Interface mutations in a minibinder against a thioesterase domain-containing protein

The target is a thioesterase domain-containing protein from Micromonosporaceae, or possibly one domain of it: MTPRAGELLEISRTASVQFVRPIMFRVIRTLDWTTYDGWAWLEGYELDAAGDAIARRTVFVQPAGLRRLSPTSPPAHQRTRRRTGTA

The starting design is a minibinder of 93 residues: SKTQKKTMKQLIKLAKVLGDKKLVKQIKRFEKSEEETFKYKVENAISILYAPHPGTEVGDSLLELINSVAEGKSDKVILKSVKKIVKYFKKQQ

The two are predicted to dock like this:
Amino acid sequence: MTPRAGELLEISRTASVQFVRPIMFRVIRTLDWTTYDGWAWLEGYELDAAGDAIARRTVFVQPAGLRRLSPTSPPAHQRTRRRTGTA
Amino acid sequence: SKTQKKTMKQLIKLAKVLGDKKLVKQIKRFEKSEEETFKYKVENAISILYAPHPGTEVGDSLLELINSVAEGKSDKVILKSVKKIVKYFKKQQ
């Protein structure tokens, strides 16, 4: 239920009324701040249509209202797969 | 800016008027954040305040406020709106 680091989300009004228009969001982490049951603070990157980060932000959402688009492990390819020098 | 600081202080005041003392600390954390824009700070504060009030007069007022923020209303218009909400619900106590 709780989003994991690197997960790709669509966040819309079903998760929080502030999202008049849905946003695409790459999760960095869930904060451990105590709050209302069924709500969570997420830190992450808002993404544009090309998948590029346009803002780093913290958002207050209901995890049950999130749309999980890709549970790809975020560090597993281009995002963490750095060219370590083998030469 | 002074208008942005006043707005955040009014949202903290609203949390107190509504009896949500636990949220004051969270709103204050966003007030001090260097990484978040004023718009995001206001949206976060409204989301916290809204969460326990769906389908209420308070909730409807907060929905109008979040729509004004999303429409790009000026900082001064947003401040005026928050002050009006605080004043109204303070009199209800």

All structures and effects described here are computed rather than measured by experiment.

The first candidate, F30V/A70D, is predicted to be a better binder than the starting design. In helix 2, valine keeps the phenylalanine's contact with target W41 but no longer reaches W33. In helix 4, aspartate rests against target V20, as alanine does, and adds a salt bridge to R21. That charge pair plausibly helps, although neither mutation is tested alone. Both are carried forward.

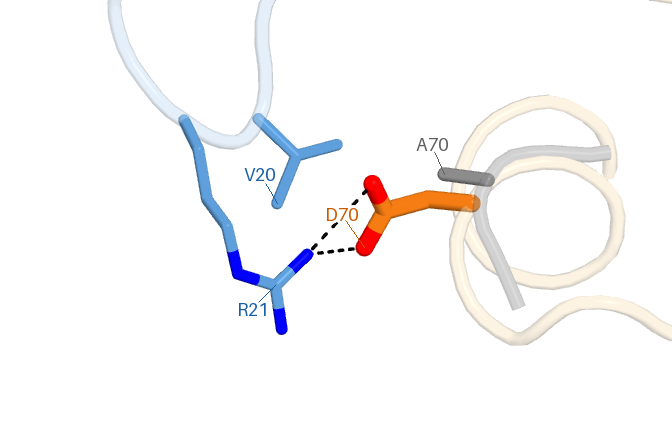
Close-up of A70D, with the old side chain in gray, the new one in orange and target V20 and R21 in blue. Each close-up shows one of several predicted models, with close polar atoms joined by dashes; some don't hold up in repeat predictions, and the text doesn't count them.

With N44Q/A51R, the binder is expected to bind less tightly than the best design so far. In helix 3, glutamine keeps the asparagine's hydrogen bonds to target Q18 and the T58 backbone, and also reaches the F60 backbone. Arginine takes the alanine's place against target Y36 and W39. Binder E43 loses its salt bridge to target R57, and binder S47 loses contact with target F60, suggesting that added bulk unsettles the helix.

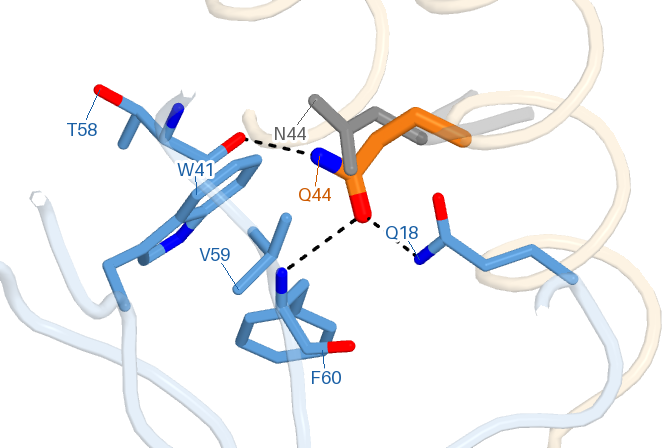
Close-up of N44Q with target Q18, W41, T58, V59 and F60.

On its own, A51K reduces predicted binding. Lysine touches target F60 as well as Y36 and W39, but binder D20 loses its hydrogen bond to target Y36, and binder P52 and S47 part from target Y36 and F60, respectively. Together with the arginine result, this suggests that the aromatic patch suits a small nonpolar side chain better than a long charged one.

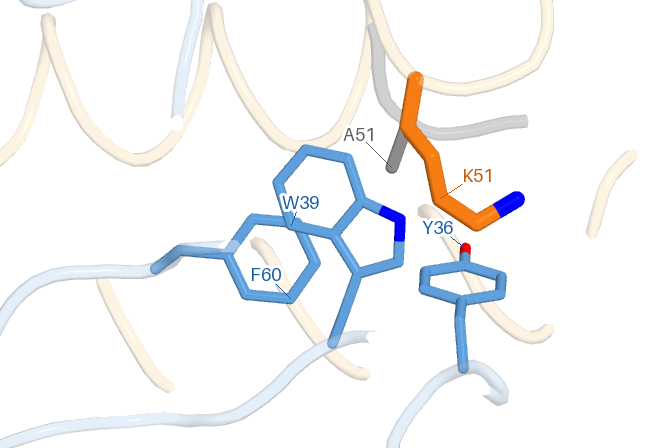
Close-up of A51K with target Y36, W39 and F60.

The R29M/E36Y variant, modelled in complex with the target, is seemingly a weaker binder. Methionine preserves the arginine's contact with target W33. At binder loop position 36, tyrosine lies against target T58 and hydrogen-bonds to its side chain, whereas glutamate bonds to its backbone and touches R57. That exchange may be unfavorable, but the mutations cannot be separated.

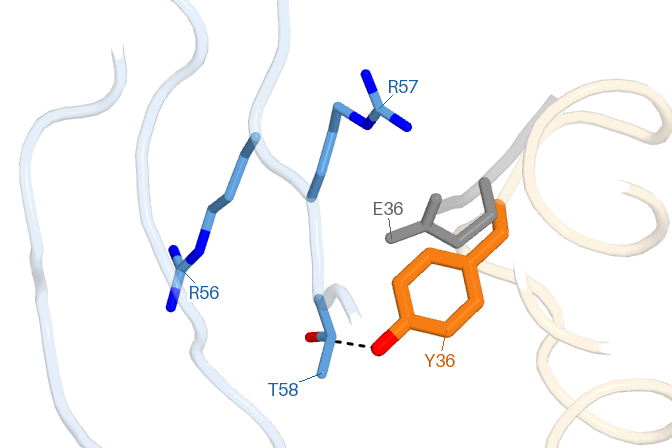
Close-up of E36Y with target R56, R57 and T58.

The Y40Q/S61A candidate is predicted to be about as good a binder as the best design so far, and is not kept. Glutamine still touches target R57 but lacks the ring's contact with A55, and the salt bridge from binder E43 disappears. Position 61 has no stable contact in either form. The lost interactions appear dispensable here, unless the alanine compensates indirectly.

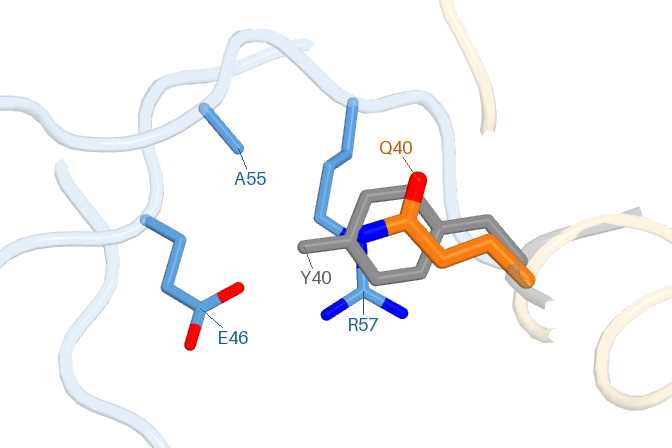
Close-up of Y40Q with target E46, A55 and R57.

With N44M/I66V, binding is expected to be weaker. Methionine sits against target Q18 and W41 but cannot reproduce the asparagine's hydrogen bonds to Q18 and the T58 backbone. In helix 4, the shorter valine only grazes the target loop where isoleucine meets Q18. Either loss could account for the decline.

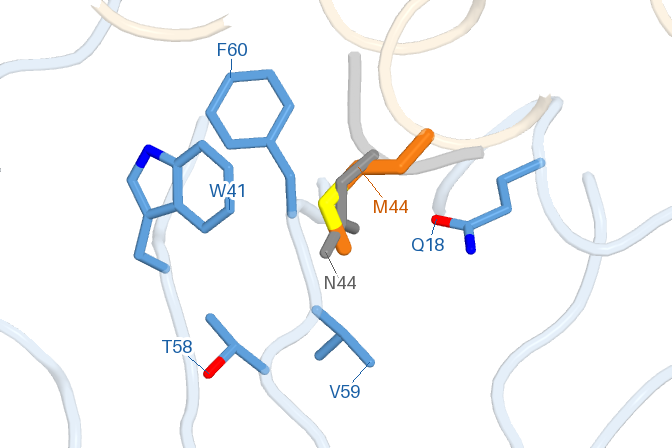
Close-up of N44M with target Q18, W41, T58, V59 and F60.

In this binder, Q26N/I66H sharply reduces predicted binding. Shortening residue 26 replaces hydrogen bonds to target T35 and W41 with bonding to the T34 backbone. Histidine stays against target Q18 and bonds to its backbone, while binder N44 loses its bond to that residue and binder D70 leaves target V20. The new polar contacts apparently do not repay these losses.

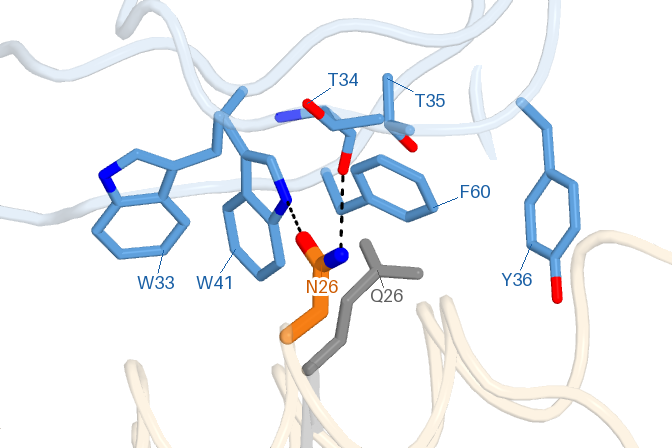
Close-up of Q26N with target W33, T34, T35, Y36, W41 and F60.

The N44M/I66D variant, modelled with the target, appears to be a far weaker binder. Its placement is too uncertain for contacts to be assigned. Position 44 again loses its amide, and a charge replacing the nonpolar isoleucine may add a desolvation cost, but this is an inference from chemistry alone.

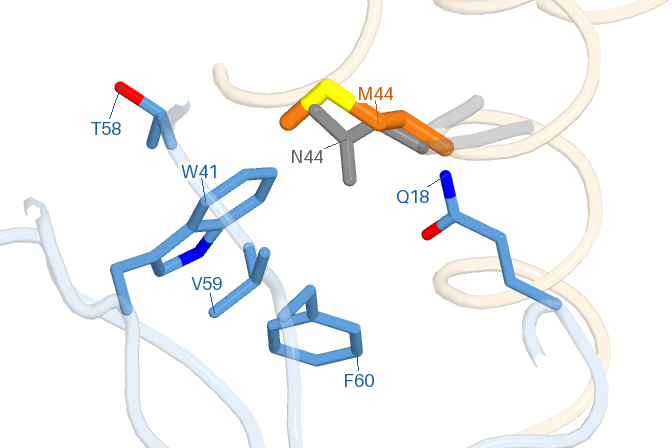
Close-up of N44M with target Q18, W41, T58, V59 and F60.

The R29Y/N44R candidate is predicted to be a much worse binder than the best design so far. Tyrosine maintains the contact with target W33. Arginine still touches target W41 and bonds to the T58 backbone, but lacks the hydrogen bond to Q18, and binder E36, Y40 and E43 all lose contacts. A long cation may fit poorly at position 44, though these changes hardly explain so large a drop.

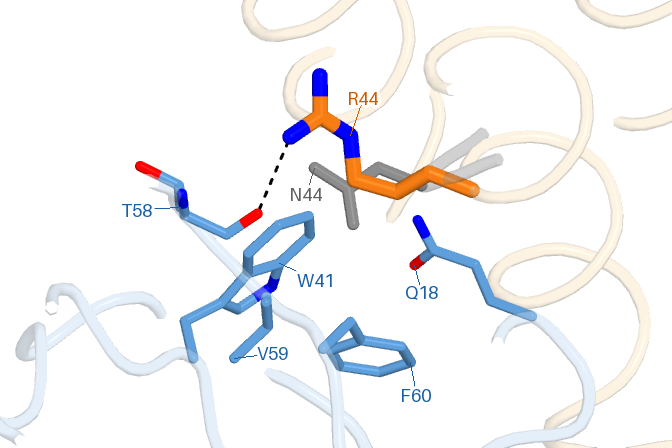
Close-up of N44R with target Q18, W41, T58, V59 and F60.

With Q26Y/N44S, the binder is expected to bind far less tightly. Tyrosine trades the glutamine's hydrogen bonds for packing against target W33, T35 and W41. Serine scarcely reaches target Q18 and T58, and binder D20 and S47 lose hydrogen bonds too. Serine is probably too short to replace asparagine, and the bulky ring may contribute.

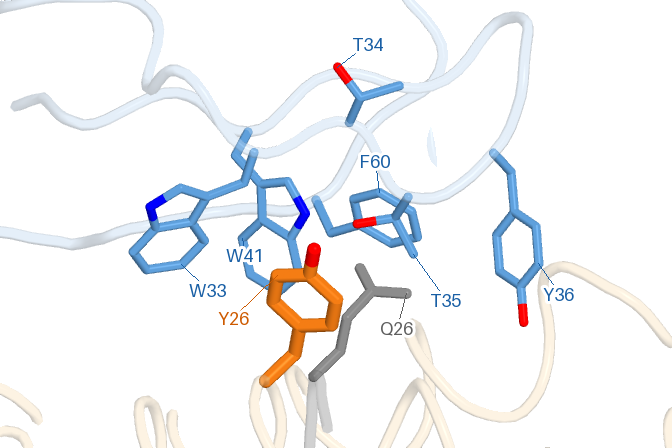
Close-up of Q26Y with target W33, T34, T35, Y36, W41 and F60.

The single mutation Q26M boosts predicted binding and is carried forward. Methionine gives up the hydrogen bonds to target T35 and W41 and settles among T34, Y36, W41 and F60. Binder K22 and N44 gain bonds to the target backbone at T35 and F60, respectively. A flexible nonpolar chain seems to suit this largely aromatic surface better than an amide does.

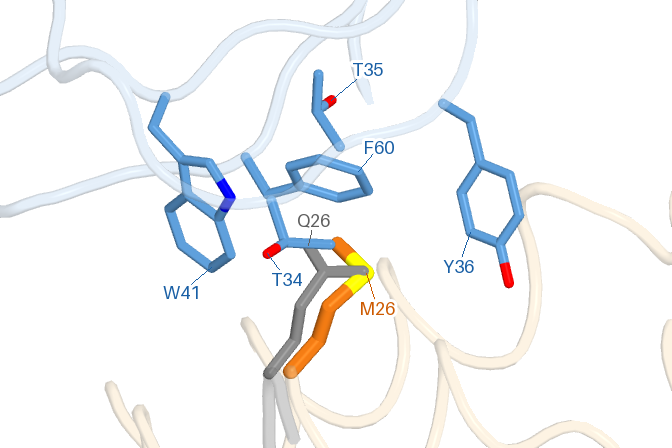
Close-up of Q26M with target T34, T35, Y36, W41 and F60.

The modelled R29G/D70T variant is seemingly a weaker binder than the best design so far, which now includes M26. Glycine removes the side chain that lies against target W33 and may also loosen helix 2. Threonine retains contact with target V20 but offers no charge to nearby R21. Binder N44 also loses its bonds to target Q18 and the F60 backbone.

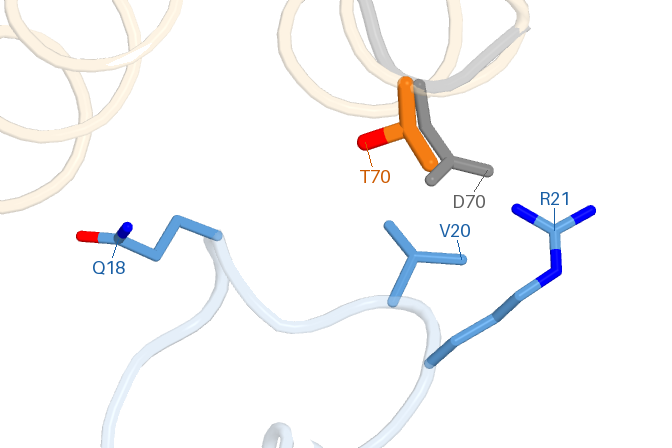
Close-up of D70T with target Q18, V20 and R21.

The P52I/I66N candidate is predicted to bind about as well as the best design so far, which stays unchanged. Isoleucine touches target Y36, as proline does. Asparagine keeps the contact with target Q18 and adds a bond to its backbone. Histidine makes the same contacts in Q26N/I66H, so that decline may reflect Q26N or the size of the ring rather than polarity at position 66.

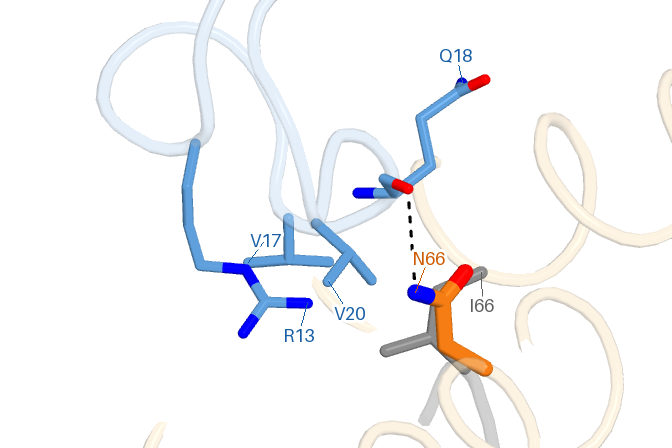
Close-up of I66N with target R13, V17, Q18 and V20.

With N44Q alone, the binder is expected to bind about as tightly, and the mutation is not kept. Glutamine retains the contact with target W41 and the bond to the T58 backbone, although here it lacks the asparagine's bonds to Q18 and F60. The longer amide seems tolerated, which points to A51R as the likelier liability in N44Q/A51R, albeit in a different background.

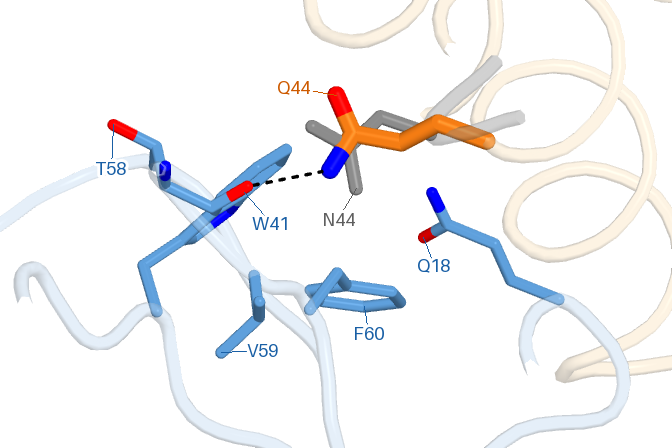
Close-up of N44Q with target Q18, W41, T58, V59 and F60.

In this binder, D20Y/P52N greatly reduces predicted binding. Both positions lie in loops that meet target Y36. Aspartate hydrogen-bonds to that residue, whereas its replacement finds no lasting contact with the target. Asparagine still touches target Y36 but lacks the proline's nonpolar character, which isoleucine preserves in the earlier candidate. A poorer hold on the target tyrosine is a plausible cause.

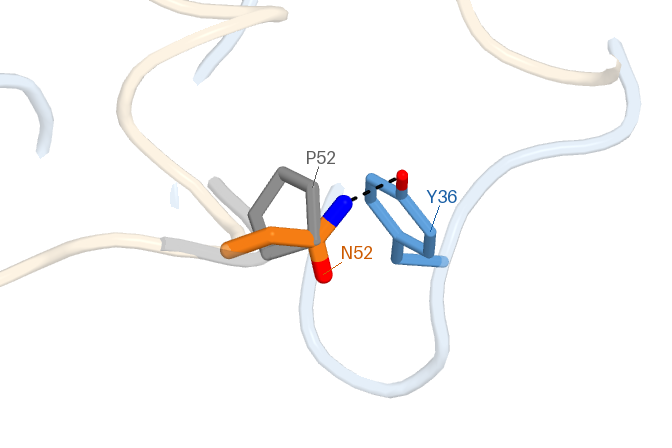
Close-up of P52N with target Y36.

The I66M/D70E variant, modelled in the complex, appears to be a weaker binder. Methionine reaches target V17 as well as Q18, and glutamate stays against V20. Elsewhere, binder E43 and N67 gain hydrogen bonds, while binder N44 loses those to target Q18 and the F60 backbone. Since N44Q sheds the same bonds without evident cost, the contacts leave this result unexplained.

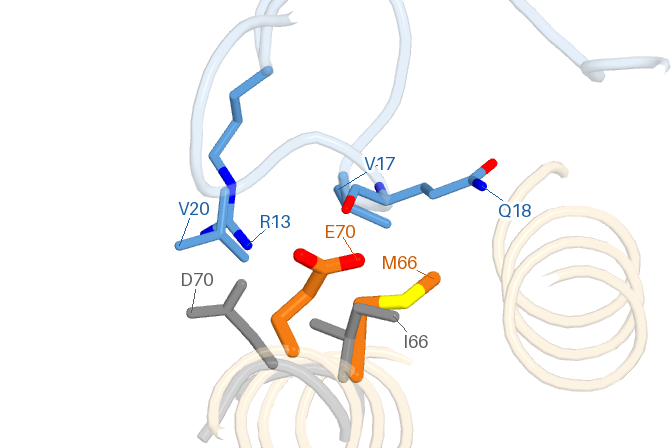
Close-up of I66M/D70E with target R13, V17, Q18 and V20.

The K22H/Y50A candidate is predicted to be a far worse binder than the best design so far. Lysine in helix 2 lies along target T34 and Y36 and bonds to the T35 backbone, whereas histidine only brushes Y36. Alanine in helix 3 all but abandons the tyrosine's contact with target V17. Binder M26 also parts from target T34 and Y36, so reduced coverage of both target loops probably matters.

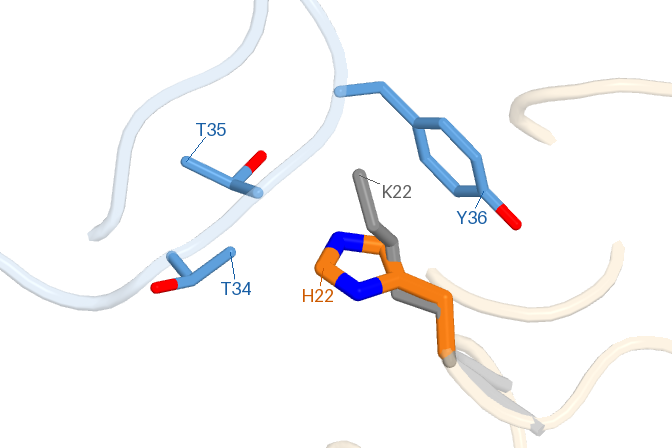
Close-up of K22H with target T34, T35 and Y36.

With L23G/E36M, the binder is expected to bind more tightly, and both mutations are kept. Glycine gives up most of the leucine's contact with target Y36, while binder D20 now rests against that ring. Methionine replaces the glutamate's bond to the target T58 backbone with packing against the same residue, and binder S47 gains a bond to the target Q18 backbone. The binder may seat itself better overall, even though its M26 loses contact with target W41, but neither mutation can be credited alone.

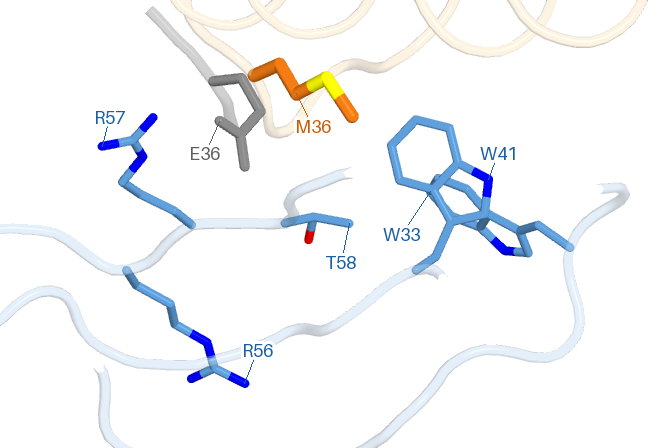
Close-up of E36M with target W33, W41, R56, R57 and T58.

The best design overall carries L23G/Q26M/F30V/E36M/A70D. Its interface is modelled with confidence, and it is predicted to bind far better than the starting design. Its sequence is: SKTQKKTMKQLIKLAKVLGDKKGVKMIKRVEKSEEMTFKYKVENAISILYAPHPGTEVGDSLLELINSVDEGKSDKVILKSVKKIVKYFKKQQ

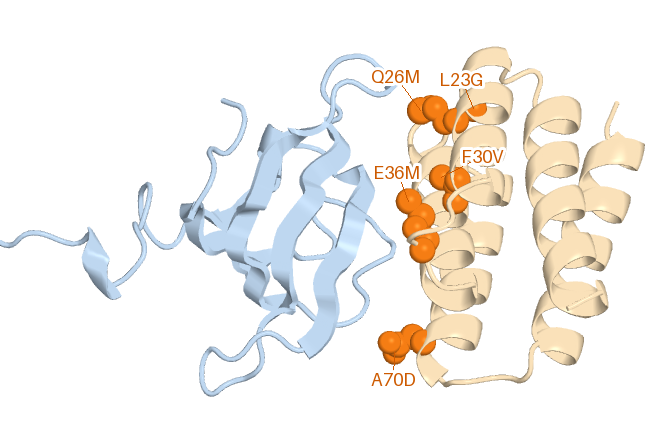
The whole final complex, with the target in pale blue, the binder in pale orange and the side chains that differ from the start as orange spheres.

The predictions favor a binder that covers target Y36, W39, W41 and F60 with nonpolar side chains, here M26, V30, I48, A51 and P52. Single mutations give the clearest guidance: methionine rather than glutamine at position 26, and alanine rather than lysine at 51. Beside this patch, they favor an amide at binder position 44, either asparagine or glutamine, bonded to the target strand at T58, with binder S47 bonding to target S16 and Q18.

The remaining preferences rest on paired mutations and are less certain. Along the target loop from W33 to Y36, the favored binder has aspartate at 20, lysine at 22 and arginine at 29, and it combines glycine at 23 with a methionine at 36 that meets target T58. Along the loop from target V17 to R21, it has tyrosine at 50, isoleucine or possibly asparagine at 66, and aspartate at 70. The predictions argue against long cations at 51, losing the amide at 44, and trimming away the side chains that cover target W33 and V17.